# Antibody Variants Against a Catenulispora Sigma-70 Region 4 Protein

An arginine stood near the end of a target helix, its charged tip close to a short, largely nonpolar loop of glycine, leucine and proline. This loop and the helices around it formed a site on an RNA polymerase sigma-70 region 4 domain-containing protein from Catenulispora. The binder was an antibody Fv.

Target sequence: MTERGAFREKFDALDAAMRATLVFRYREGLPLAHVAQLVEADVERLGPRIERALAGLGCGEEALRQRLDELRDDPGLSSFALITVVRAERRRRRFRLGGLVWRRA

Starting design: VH: QVQLVQSGAEVKKPGASVKVSCKASGYTFEVVIDEWVRQAPRQGLEWMGEIIHLLGVTHLNQKFKDRVTMTRDTSTSTVYMELSSLRSEDTAVYYCARSIPRYGMQYWGQGTLVTVSS VL: DIVMTQTPLSLSVTPGQPASISCRSSQSLLDSSGNTELYWYLHKPGQPPQLLIYEVSKRFSGVPDRFSGSGSGTDFTLKISRVEAEDVGVYYCMQSQSRTNTFGGGTKVEIK

Co-folded model of the target and the binder:
Amino acid sequence: MTERGAFREKFDALDAAMRATLVFRYREGLPLAHVAQLVEADVERLGPRIERALAGLGCGEEALRQRLDELRDDPGLSSFALITVVRAERRRRRFRLGGLVWRRA
Amino acid sequence: QVQLVQSGAEVKKPGASVKVSCKASGYTFEVVIDEWVRQAPRQGLEWMGEIIHLLGVTHLNQKFKDRVTMTRDTSTSTVYMELSSLRSEDTAVYYCARSIPRYGMQYWGQGTLVTVSS
Amino acid sequence: DIVMTQTPLSLSVTPGQPASISCRSSQSLLDSSGNTELYWYLHKPGQPPQLLIYEVSKRFSGVPDRFSGSGSGTDFTLKISRVEAEDVGVYYCMQSQSRTNTFGGGTKVEIK
């Protein structure tokens, strides 16, 4: 397995929110507070979650940035594709709570 | 190569509203944030708010939140800032800027002078 | 709301001499990922503002290496190692740490 293939498998294993988080933070360069809003995450918890994901991927921030830059042509990693998956997952989670909407404001 | 062109100067009476447009041309980035910044005479720069183009999400300076509306038209690459209930202290040059997230506000419009006088 | 306080309000500098501008925030600008979203802008007369520094210390494309940023937490500094005539204008720090941005009050740099 190539080094790029091993990275891609680990990256694809992340949940949708974390995949979007890493792309928005490192490829697109959004400030952490904006990333948290887009992926509907708690900004205070997002930094530690990113740190754990980087450890699992086995790469540092600069290596991640470069690898995500190399994947810009992947239509599944476009910003619209990523946010679409995140919003669908959030809607599905809310639906599975049996019609009761529990929302963090 | 990205260029931001703003609508022309406006003269308004107190209590009126003003809507300033900002049209982007050139290459459009996948994720951009459009910012509004004003400068009153002999004052510093004051951030008014922003709109994240991807979802149309806005963040507003609390000072203006009840008086300012920011919208976008993705088909024309244009953003708008509307300030209502104008006061004389709203006399200022209003700038739009485009923030490329990693780098901040690197593209700026030419500015729009809004004068509020009776 | 994060208040950004700049000092001094103005500087009058002999060409070729250094200049130093201080910016202090009312709260730490360190986010939960260990990053700090602090920027420096220059507003020259008759022009829109221009970006100089992002992420505390990173020079934007085309910015001369005589400009340097430093700092952490609540205290930040912009230095110009050798002031040139083209550096005249008002310098602003800005934070983008929260979802609301704030500018410092500005520091006017003049040549004497």
């Amino acid at each position: 397995m190539t080094e790029r293939g091993a990275f891609r498998e680990k990256f694809d294993a992340l949940d949708a929110a974390m995949r979007a988080t890493l792309v928005f933070r490192y490829r697109e360069g959004l400030p952490l507070a904006h990333v948290a809003q887009l992926v509907e995450a708690d900004v205070e918890r997002l930094g530690p979650r990113i740190e754990r994901a980087l450890a699992g991927l086995g790469c540092g921030e600069e290596a991640l940035r470069q690898r995500l830059d190399e994947l810009r042509d992947d239509p599944g990693l476009s910003s619209f594709a990523l946010i679409t998956v995140v919003r669908a997952e959030r809607r599905r989670r809310r639906f599975r709570l049996g019609g009761l909407v529990w929302r963090r404001a | 190569q990205v260029q931001l062109v703003q609508s022309g100067a406006e003269v308004k009476k107190p209590g009126a509203s003003v809507k300033v447009s900002c049209k982007a041309s050139g290459y459009t980035f996948e994720v951009v944030i459009d910012e509004w910044v004003r400068q009153a005479p002999r004052q510093g720069l004051e951030w008014m708010g922003e709109i994240i183009h991807l979802l149309g999400v806005t963040h507003l300076n609390q000072k203006f939140k009840d008086r300012v509306t920011m919208t976008r038209d993705t088909s024309t690459s244009t953003v708008y800032m509307e300030l209502s209930s104008l006061r004389s202290e709203d006399t200022a040059v209003y700038y739009c800027a485009r923030s490329i997230p990693r780098y901040g506000m690197q593209y700026w419009g030419q500015g729009t002078l809004v004068t509020v006088s009776s | 709301d994060i208040v950004m306080t700049q000092t001094p309000l103005s500087l009058s500098v002999t060409p070729g001499q250094p200049a130093s501008i201080s910016c202090r925030s009312s709260q730490s600008l360190l986010d939960s990922s260990g990053n700090t979203e602090l920027y420096w802008y220059l507003h020259k007369p008759g022009q829109p503002p221009q970006l100089l520094i992002y992420e505390v210390s990173k020079r934007f494309s085309g910015v001369p290496d005589r400009f340097s940023g430093s700092g952490s937490g609540t205290d930040f500094t912009l230095k110009i190692s050798r002031v040139e005539a083209e550096d005249v204008g008002v310098y602003y720090c800005m934070q983008s740490q929260s979802r609301t941005n704030t500018f410092g009050g500005g520091t006017k740099v003049e040549i004497k």

All structures and outcomes described here were computed, and none was measured. Residues are numbered sequentially along each chain, without an antibody numbering scheme.

In the starting model, that arginine, target R25, formed a salt bridge with light-chain E37, while the third heavy-chain binding loop, CDR-H3, lay against target G29 and L30. Each candidate was made from, and compared with, the best design so far, called the reference.

## Heavy-chain V57->S

Predicted affinity for the heavy-chain V57->S candidate fell sharply. The valine, in CDR-H2, had only grazed target Q37, yet the serine variant could not be placed reliably on the target. So slight a contact did not explain so large a loss. The starting design remained the reference.

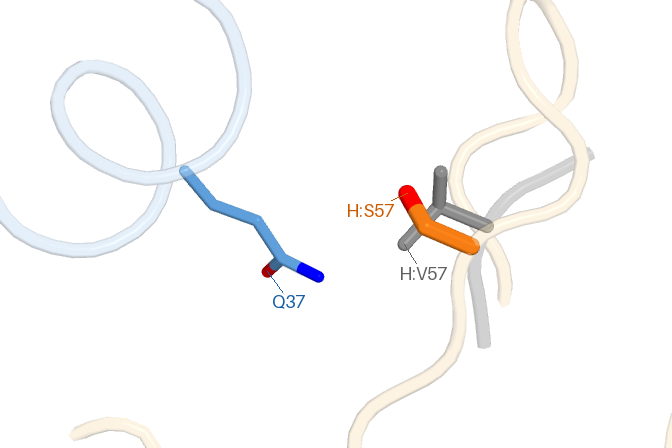
Heavy-chain V57->S is shown beside target Q37, with the old side chain in gray, the new one in orange and the target in blue. These views use one predicted model apiece and draw its polar contacts as dashes; the description keeps to bonds found in a majority of the models.

## Light-chain D31->E

Carrying light-chain D31->E, the binder formed a far weaker predicted interaction than the reference did. The aspartate in CDR-L1 had rested against target L32. Glutamate kept the charge but added a methylene, so length may have been the difficulty, although no dependable model of the complex emerged to confirm it. The aspartate stayed.

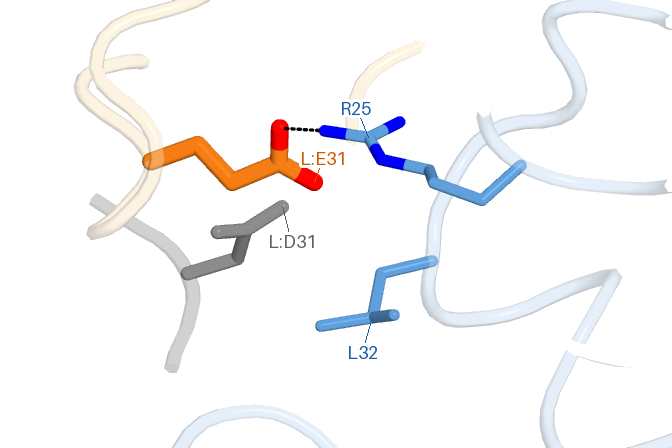
Light-chain D31->E is shown with target R25 and L32.

## Heavy-chain L54->I and light-chain Q97->Y

In this binder, heavy-chain L54->I with light-chain Q97->Y boosted predicted binding. The leucine in CDR-H2 had touched target F24, S79 and F80, whereas isoleucine, which branches closer to the backbone, found no consistent partner. In CDR-L3, a glutamine that had merely brushed target A33 gave way to a tyrosine hydrogen-bonded to target E44. Light-chain S33 also settled against target L32.

Tyrosine's far-reaching hydroxyl suits a carboxylate and may have outweighed the lost packing, but neither edit was tested alone. Both entered the reference.

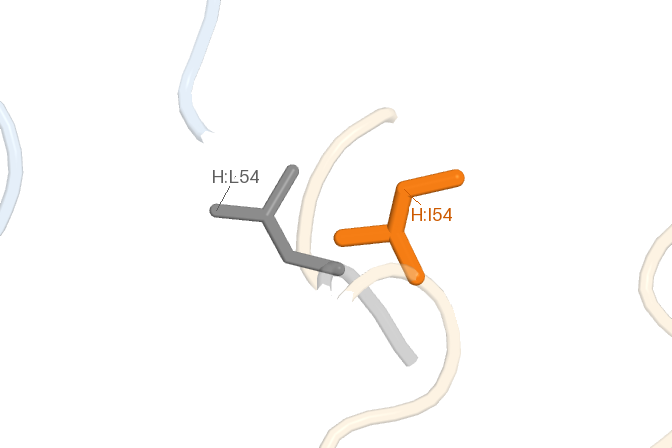
Heavy-chain L54->I is shown with the old binder laid onto the new pose.

## Heavy-chain R102->Q and light-chain E37->L

For predicted binding, heavy-chain R102->Q with light-chain E37->L was highly detrimental. The CDR-H3 arginine had lain against target G29, their backbones hydrogen-bonded, despite nearby positive charges on target R25 and R65. The CDR-L1 glutamate had paired with target R25 and touched P31.

Leucine cannot form that salt bridge, a loss that perhaps exceeded any relief of repulsion. With no trustworthy pose and both edits made together, the cause stayed open. Neither was kept.

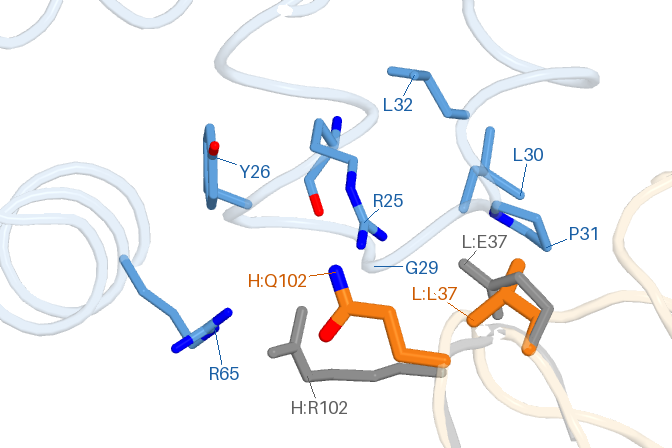
Heavy-chain R102->Q and light-chain E37->L are laid onto the earlier pose, near target R25, G29, P31 and R65.

## Heavy-chain L55->N and light-chain R99->Y

With heavy-chain L55->N and light-chain R99->Y, the binder was predicted to grip the target far worse. The CDR-H2 leucine had nestled against target L38, S79 and F80, and the CDR-L3 arginine against target A33 and Q37. A polar amide may have suited the oily patch poorly, or a rigid ring may have failed to replace a flexible arginine. The model was too uncertain to distinguish these possibilities, and both edits were dropped.

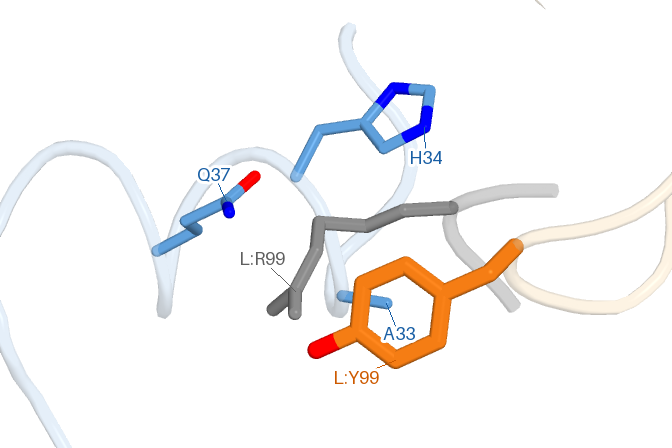
Light-chain R99->Y is shown with target A33, H34 and Q37.

## Heavy-chain I33->V

Predicted affinity for the heavy-chain I33->V candidate dropped steeply. The isoleucine in CDR-H1 had made a nonpolar contact with target L30. Valine, one carbon smaller, may have left a gap, though the variant had no well-defined position in which to check this. The reference kept isoleucine.

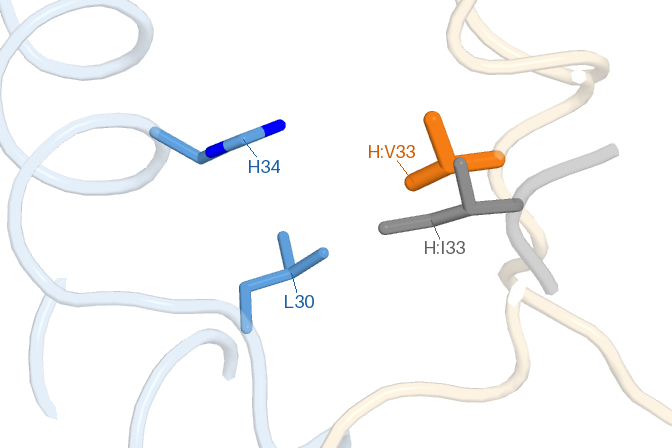
Heavy-chain I33->V is shown with target L30 and H34.

## Heavy-chain R102->K and light-chain S98->W

Carrying heavy-chain R102->K and light-chain S98->W, the binder made a weaker modelled interaction than the reference, and its placement was unresolved. Lysine preserved the positive charge beside target G29 but lacked arginine's flat guanidinium group. Tryptophan added considerable bulk in CDR-L3, where serine had skimmed target A33 and H34. Either could have been responsible, and neither was carried forward.

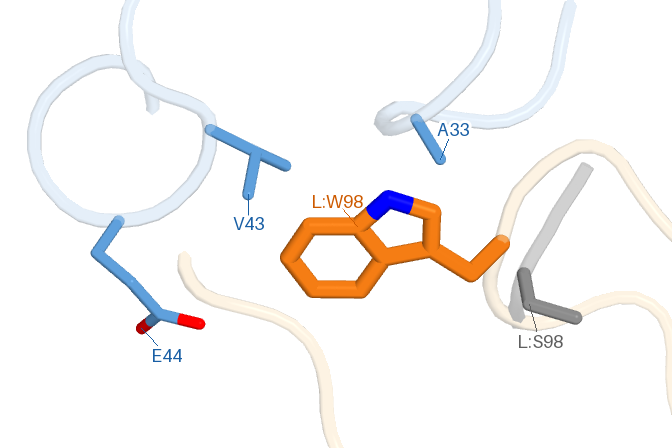
Light-chain S98->W is laid onto the earlier pose, near target A33, V43 and E44.

## Heavy-chain P101->A

In this binder, heavy-chain P101->A left predicted binding about the same. The CDR-H3 proline had covered target E28, G29 and L30, while alanine scarcely reached E28 and G29. Elsewhere, light-chain S33 gained a hydrogen bond to target R25, possibly offsetting the reduced packing. With no clear advantage to alanine, proline stayed.

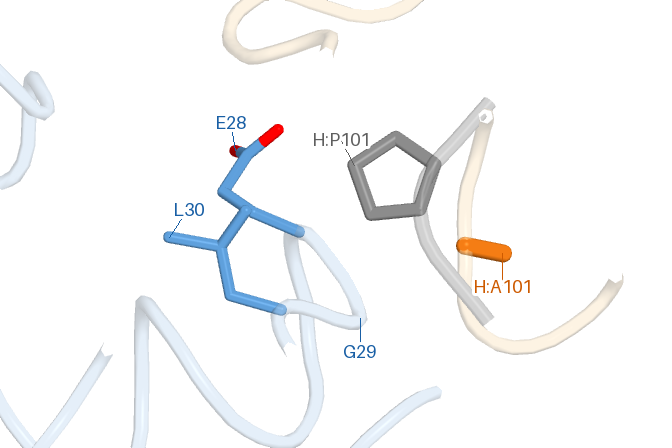
Heavy-chain P101->A is shown with target E28, G29 and L30.

## Heavy-chain E50->A

As far as predicted binding went, heavy-chain E50->A was detrimental. The CDR-H2 glutamate had hydrogen-bonded to target H34, and alanine made no lasting contact. A carboxylate is a natural acceptor for a histidine ring NH, and new packing between heavy-chain L55 and target I83 apparently could not replace it. The edit was set aside.

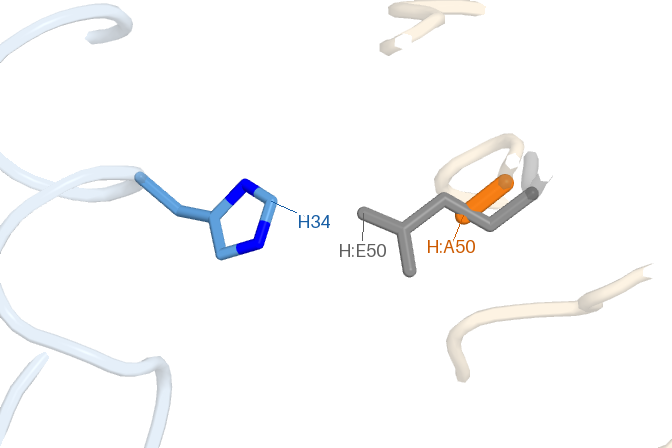
Heavy-chain E50->A is shown with target H34.

## Light-chain S33->A

With light-chain S33->A, the binder was predicted to grip the target better. Serine and alanine both leaned on target L32, but removing the hydroxyl gave that leucine a less polar neighbor. Farther along CDR-L1, light-chain N35 gained a hydrogen bond to target R25, suggesting that the loop had also settled more favorably. This candidate became the reference.

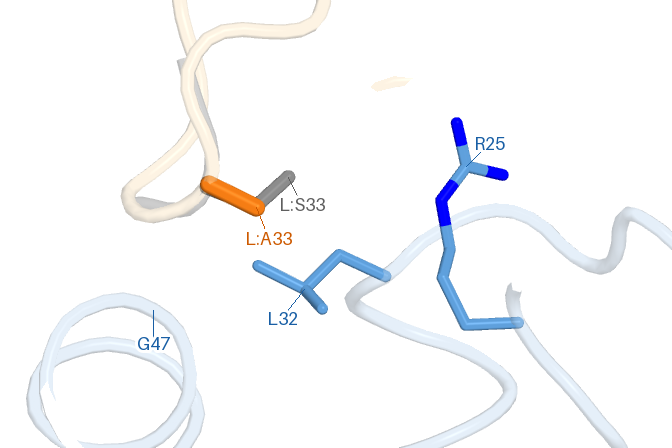
Light-chain S33->A is shown with target R25, L32 and G47.

## Heavy-chain R102->S and light-chain S32->Q

Predicted affinity for the candidate with heavy-chain R102->S and light-chain S32->Q went far down, and no reliable arrangement emerged. In the reference, the arginine now hydrogen-bonded to the backbone of target Y26 as well as G29. The CDR-L1 serine bonded to the backbone at target V43 and G47 and touched E44. Backbone partners offer little positional freedom, so shortening one side chain or lengthening the other could have broken the fit. Both edits were discarded.

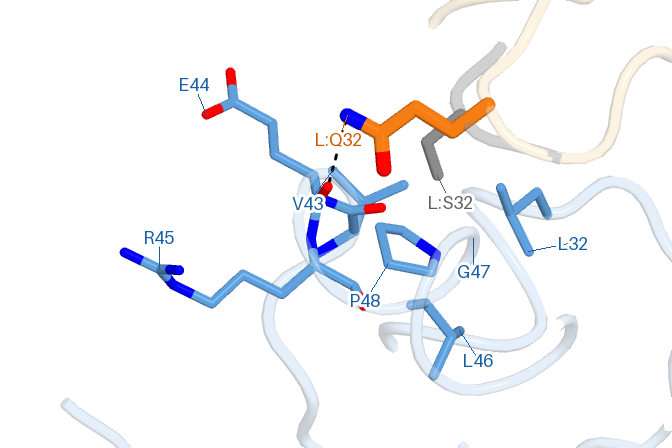
Light-chain S32->Q is shown with target V43, E44, G47 and their neighbors.

## Heavy-chain R102->H and light-chain S98->I

Carrying heavy-chain R102->H and light-chain S98->I, the binder formed a much weaker computed interaction than the reference. Histidine probably lacked arginine's reach toward the target Y26 backbone, and branched isoleucine may have crowded target A33 and H34, which serine had only lightly met. The uncertain pose could confirm neither idea, and the reference was unchanged.

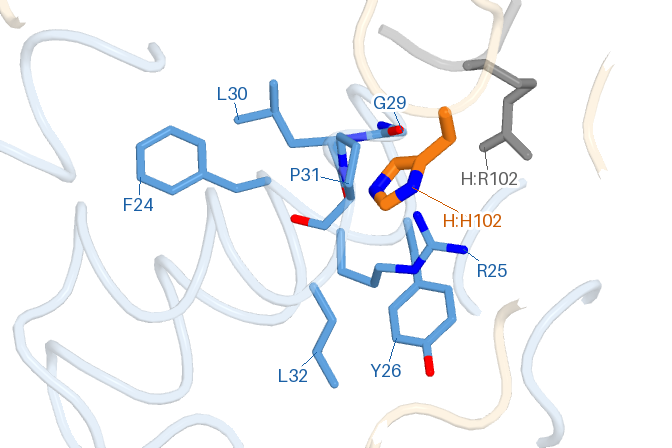
Heavy-chain R102->H is laid onto the earlier pose, near target R25, Y26 and G29.

## Heavy-chain I52->F and V57->S

In this binder, heavy-chain I52->F with heavy-chain V57->S raised predicted binding. Within CDR-H2, isoleucine had met target L38, whereas the broader phenylalanine spanned L30, H34 and L38. Serine replaced valine's glancing contacts at target Q37 and L38 with a hydrogen bond to Q37. Heavy-chain I54 also came to rest on target F24, S79 and I83. In exchange, heavy-chain I33 left target L30, and target Q37 lost its hydrogen bond with heavy-chain H59 and its packing with light-chain R99.

V57->S alone had fared badly in the starting design, which pointed toward the aromatic ring as the helpful change. The background had since changed, however, and I52->F was never isolated. Both edits joined the reference.

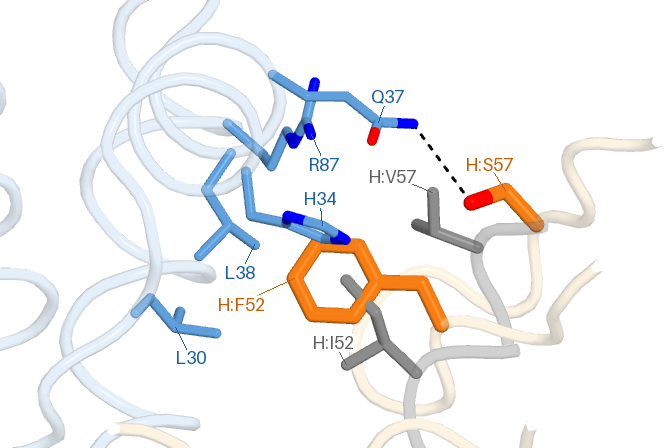
Heavy-chain I52->F and V57->S are shown with target L30, H34, Q37, L38 and R87.

## Light-chain S32->M

For predicted binding, light-chain S32->M was severely detrimental, leaving no credible pose. Methionine had no hydroxyl to offer the backbone at target V43 and G47, and it needed more room beside E44. This lone edit suggested that the position called for a small polar group, consistent with the earlier candidate carrying glutamine there. Serine was retained.

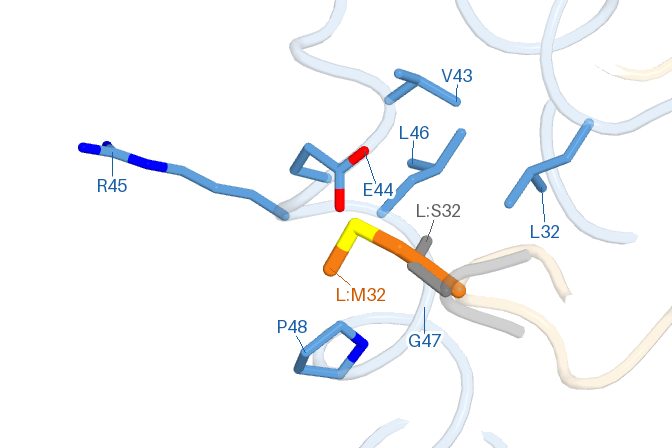
Light-chain S32->M is laid onto the earlier pose, near target V43, E44 and G47.

## Heavy-chain P101->L and light-chain S96->A

With heavy-chain P101->L and light-chain S96->A, the binder was expected to grip the target worse. Leucine traded proline's packing at target G29 and L30 for contact with E28, including a hydrogen bond between backbones. The CDR-L3 alanine, like the serine before it, hardly met target P31, and it also grazed target A33.

Heavy-chain E50 gained packing against target H34, but heavy-chain F52, I54 and L55 lost their respective contacts with target L30, F24 and Q37. A loosening of CDR-H2 may therefore have outweighed the gains. Neither edit was kept.

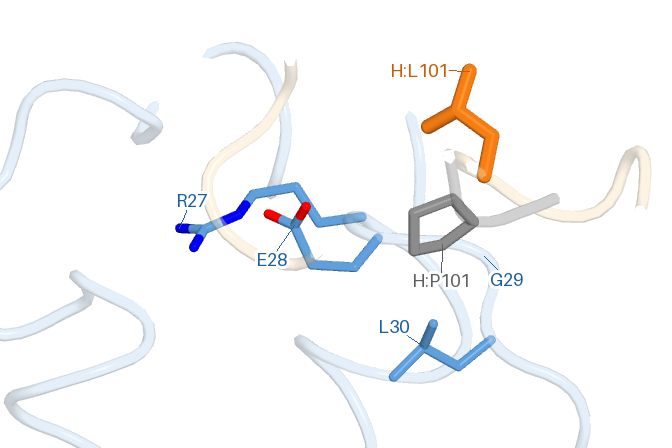
Heavy-chain P101->L is shown with target R27, E28, G29 and L30.

## Heavy-chain G104->L

Predicted affinity for the heavy-chain G104->L candidate went up. The CDR-H3 glycine, having no side chain, had made no persistent contact. Leucine reached the ring of target P31, presumably burying more nonpolar surface while leaving the other contacts intact. The candidate became the reference.

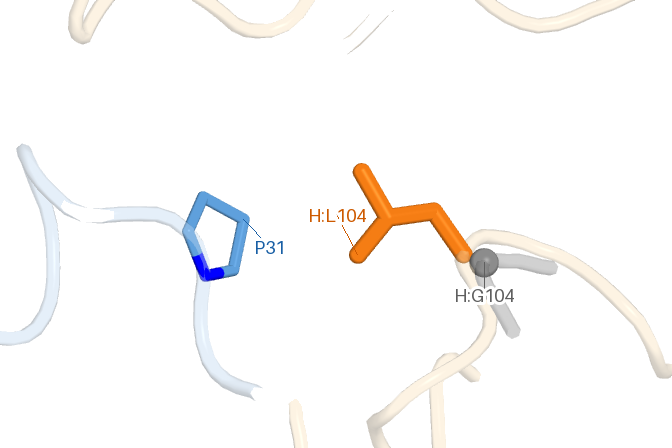
Heavy-chain G104->L is shown with target P31.

## Light-chain N35->P and R99->K

Carrying light-chain N35->P and R99->K, the binder had a far weaker predicted interaction than the reference. In CDR-L1, asparagine's hydrogen bond to target R25 gave way to one from the proline backbone. In CDR-L3, arginine had lain on target A33 and bonded to Q37, whereas lysine only brushed target A33.

Target R25 gained a salt bridge with light-chain D31 and a bond to the backbone of light-chain A33, and heavy-chain F52 reached target Q37. However, heavy-chain V31, F52 and I54 parted from target E28, L30 and F24, respectively. The new contacts apparently did not repay these losses, though neither edit could be singled out. Both were dropped.

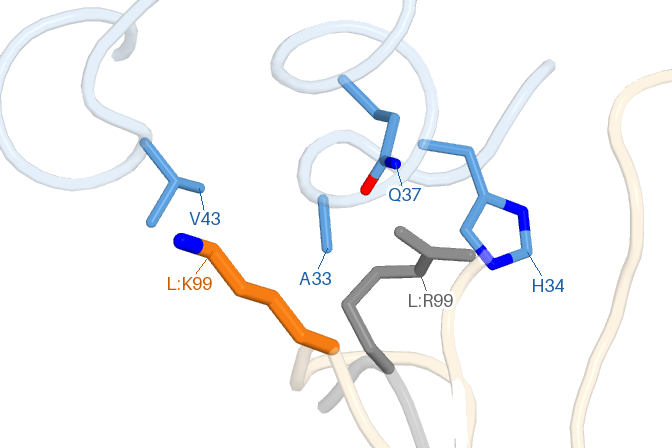
Light-chain R99->K is shown with target A33, H34, Q37 and V43.

## The design carrying the retained edits

The best design combined heavy-chain I52->F, L54->I, V57->S and G104->L with light-chain S33->A and Q97->Y. Its predicted binding was far better than that of the start, and its interface was modelled with confidence. The hydrogen bonds first seen for heavy-chain S57 and light-chain Y97 were no longer steady features, while light-chain E55 formed an additional salt bridge with target R25.

Final design: VH: QVQLVQSGAEVKKPGASVKVSCKASGYTFEVVIDEWVRQAPRQGLEWMGEIFHILGSTHLNQKFKDRVTMTRDTSTSTVYMELSSLRSEDTAVYYCARSIPRYLMQYWGQGTLVTVSS VL: DIVMTQTPLSLSVTPGQPASISCRSSQSLLDSAGNTELYWYLHKPGQPPQLLIYEVSKRFSGVPDRFSGSGSGTDFTLKISRVEAEDVGVYYCMQSYSRTNTFGGGTKVEIK

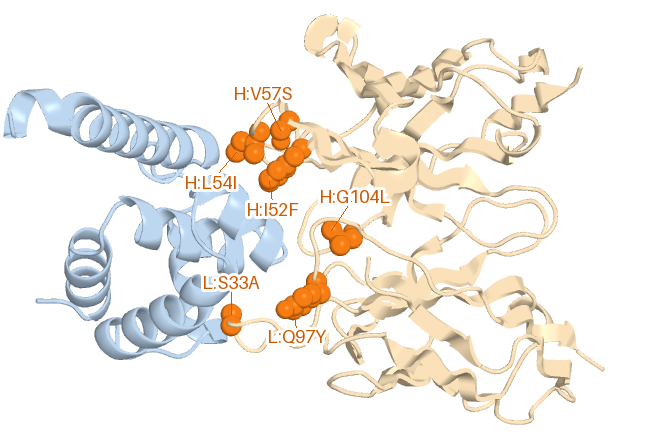
The final complex is shown with the target in pale blue, the binder in pale orange and the side chains that differ from the start as orange spheres.

## What the predictions favored

The predictions favored nonpolar cover for the target's loop and adjoining helices. The best design supplied an aromatic ring at heavy-chain 52 over target L30, H34 and L38, aliphatic side chains at heavy-chain 33, 54 and 55, leucine at heavy-chain 104 against target P31, and alanine at light-chain 33 against target L32.

They also favored polar groups of suitable length: glutamate at heavy-chain 50 for target H34, serine at light-chain 32 for the target backbone, and light-chain N35, E37 and E55 around target R25. Arginine was the safest choice at heavy-chain 102 and light-chain 99, although each was replaced only alongside another edit.

The clearest changes to avoid were lengthening light-chain 31 or 32, trimming heavy-chain 33 and removing the carboxylate at heavy-chain 50. Bulk at light-chain 98 was suspect, and serine at heavy-chain 57 depended on its context. Even conservative edits could be costly, so the predictions favored adding nonpolar contact where there was room while preserving the reach of existing polar partners.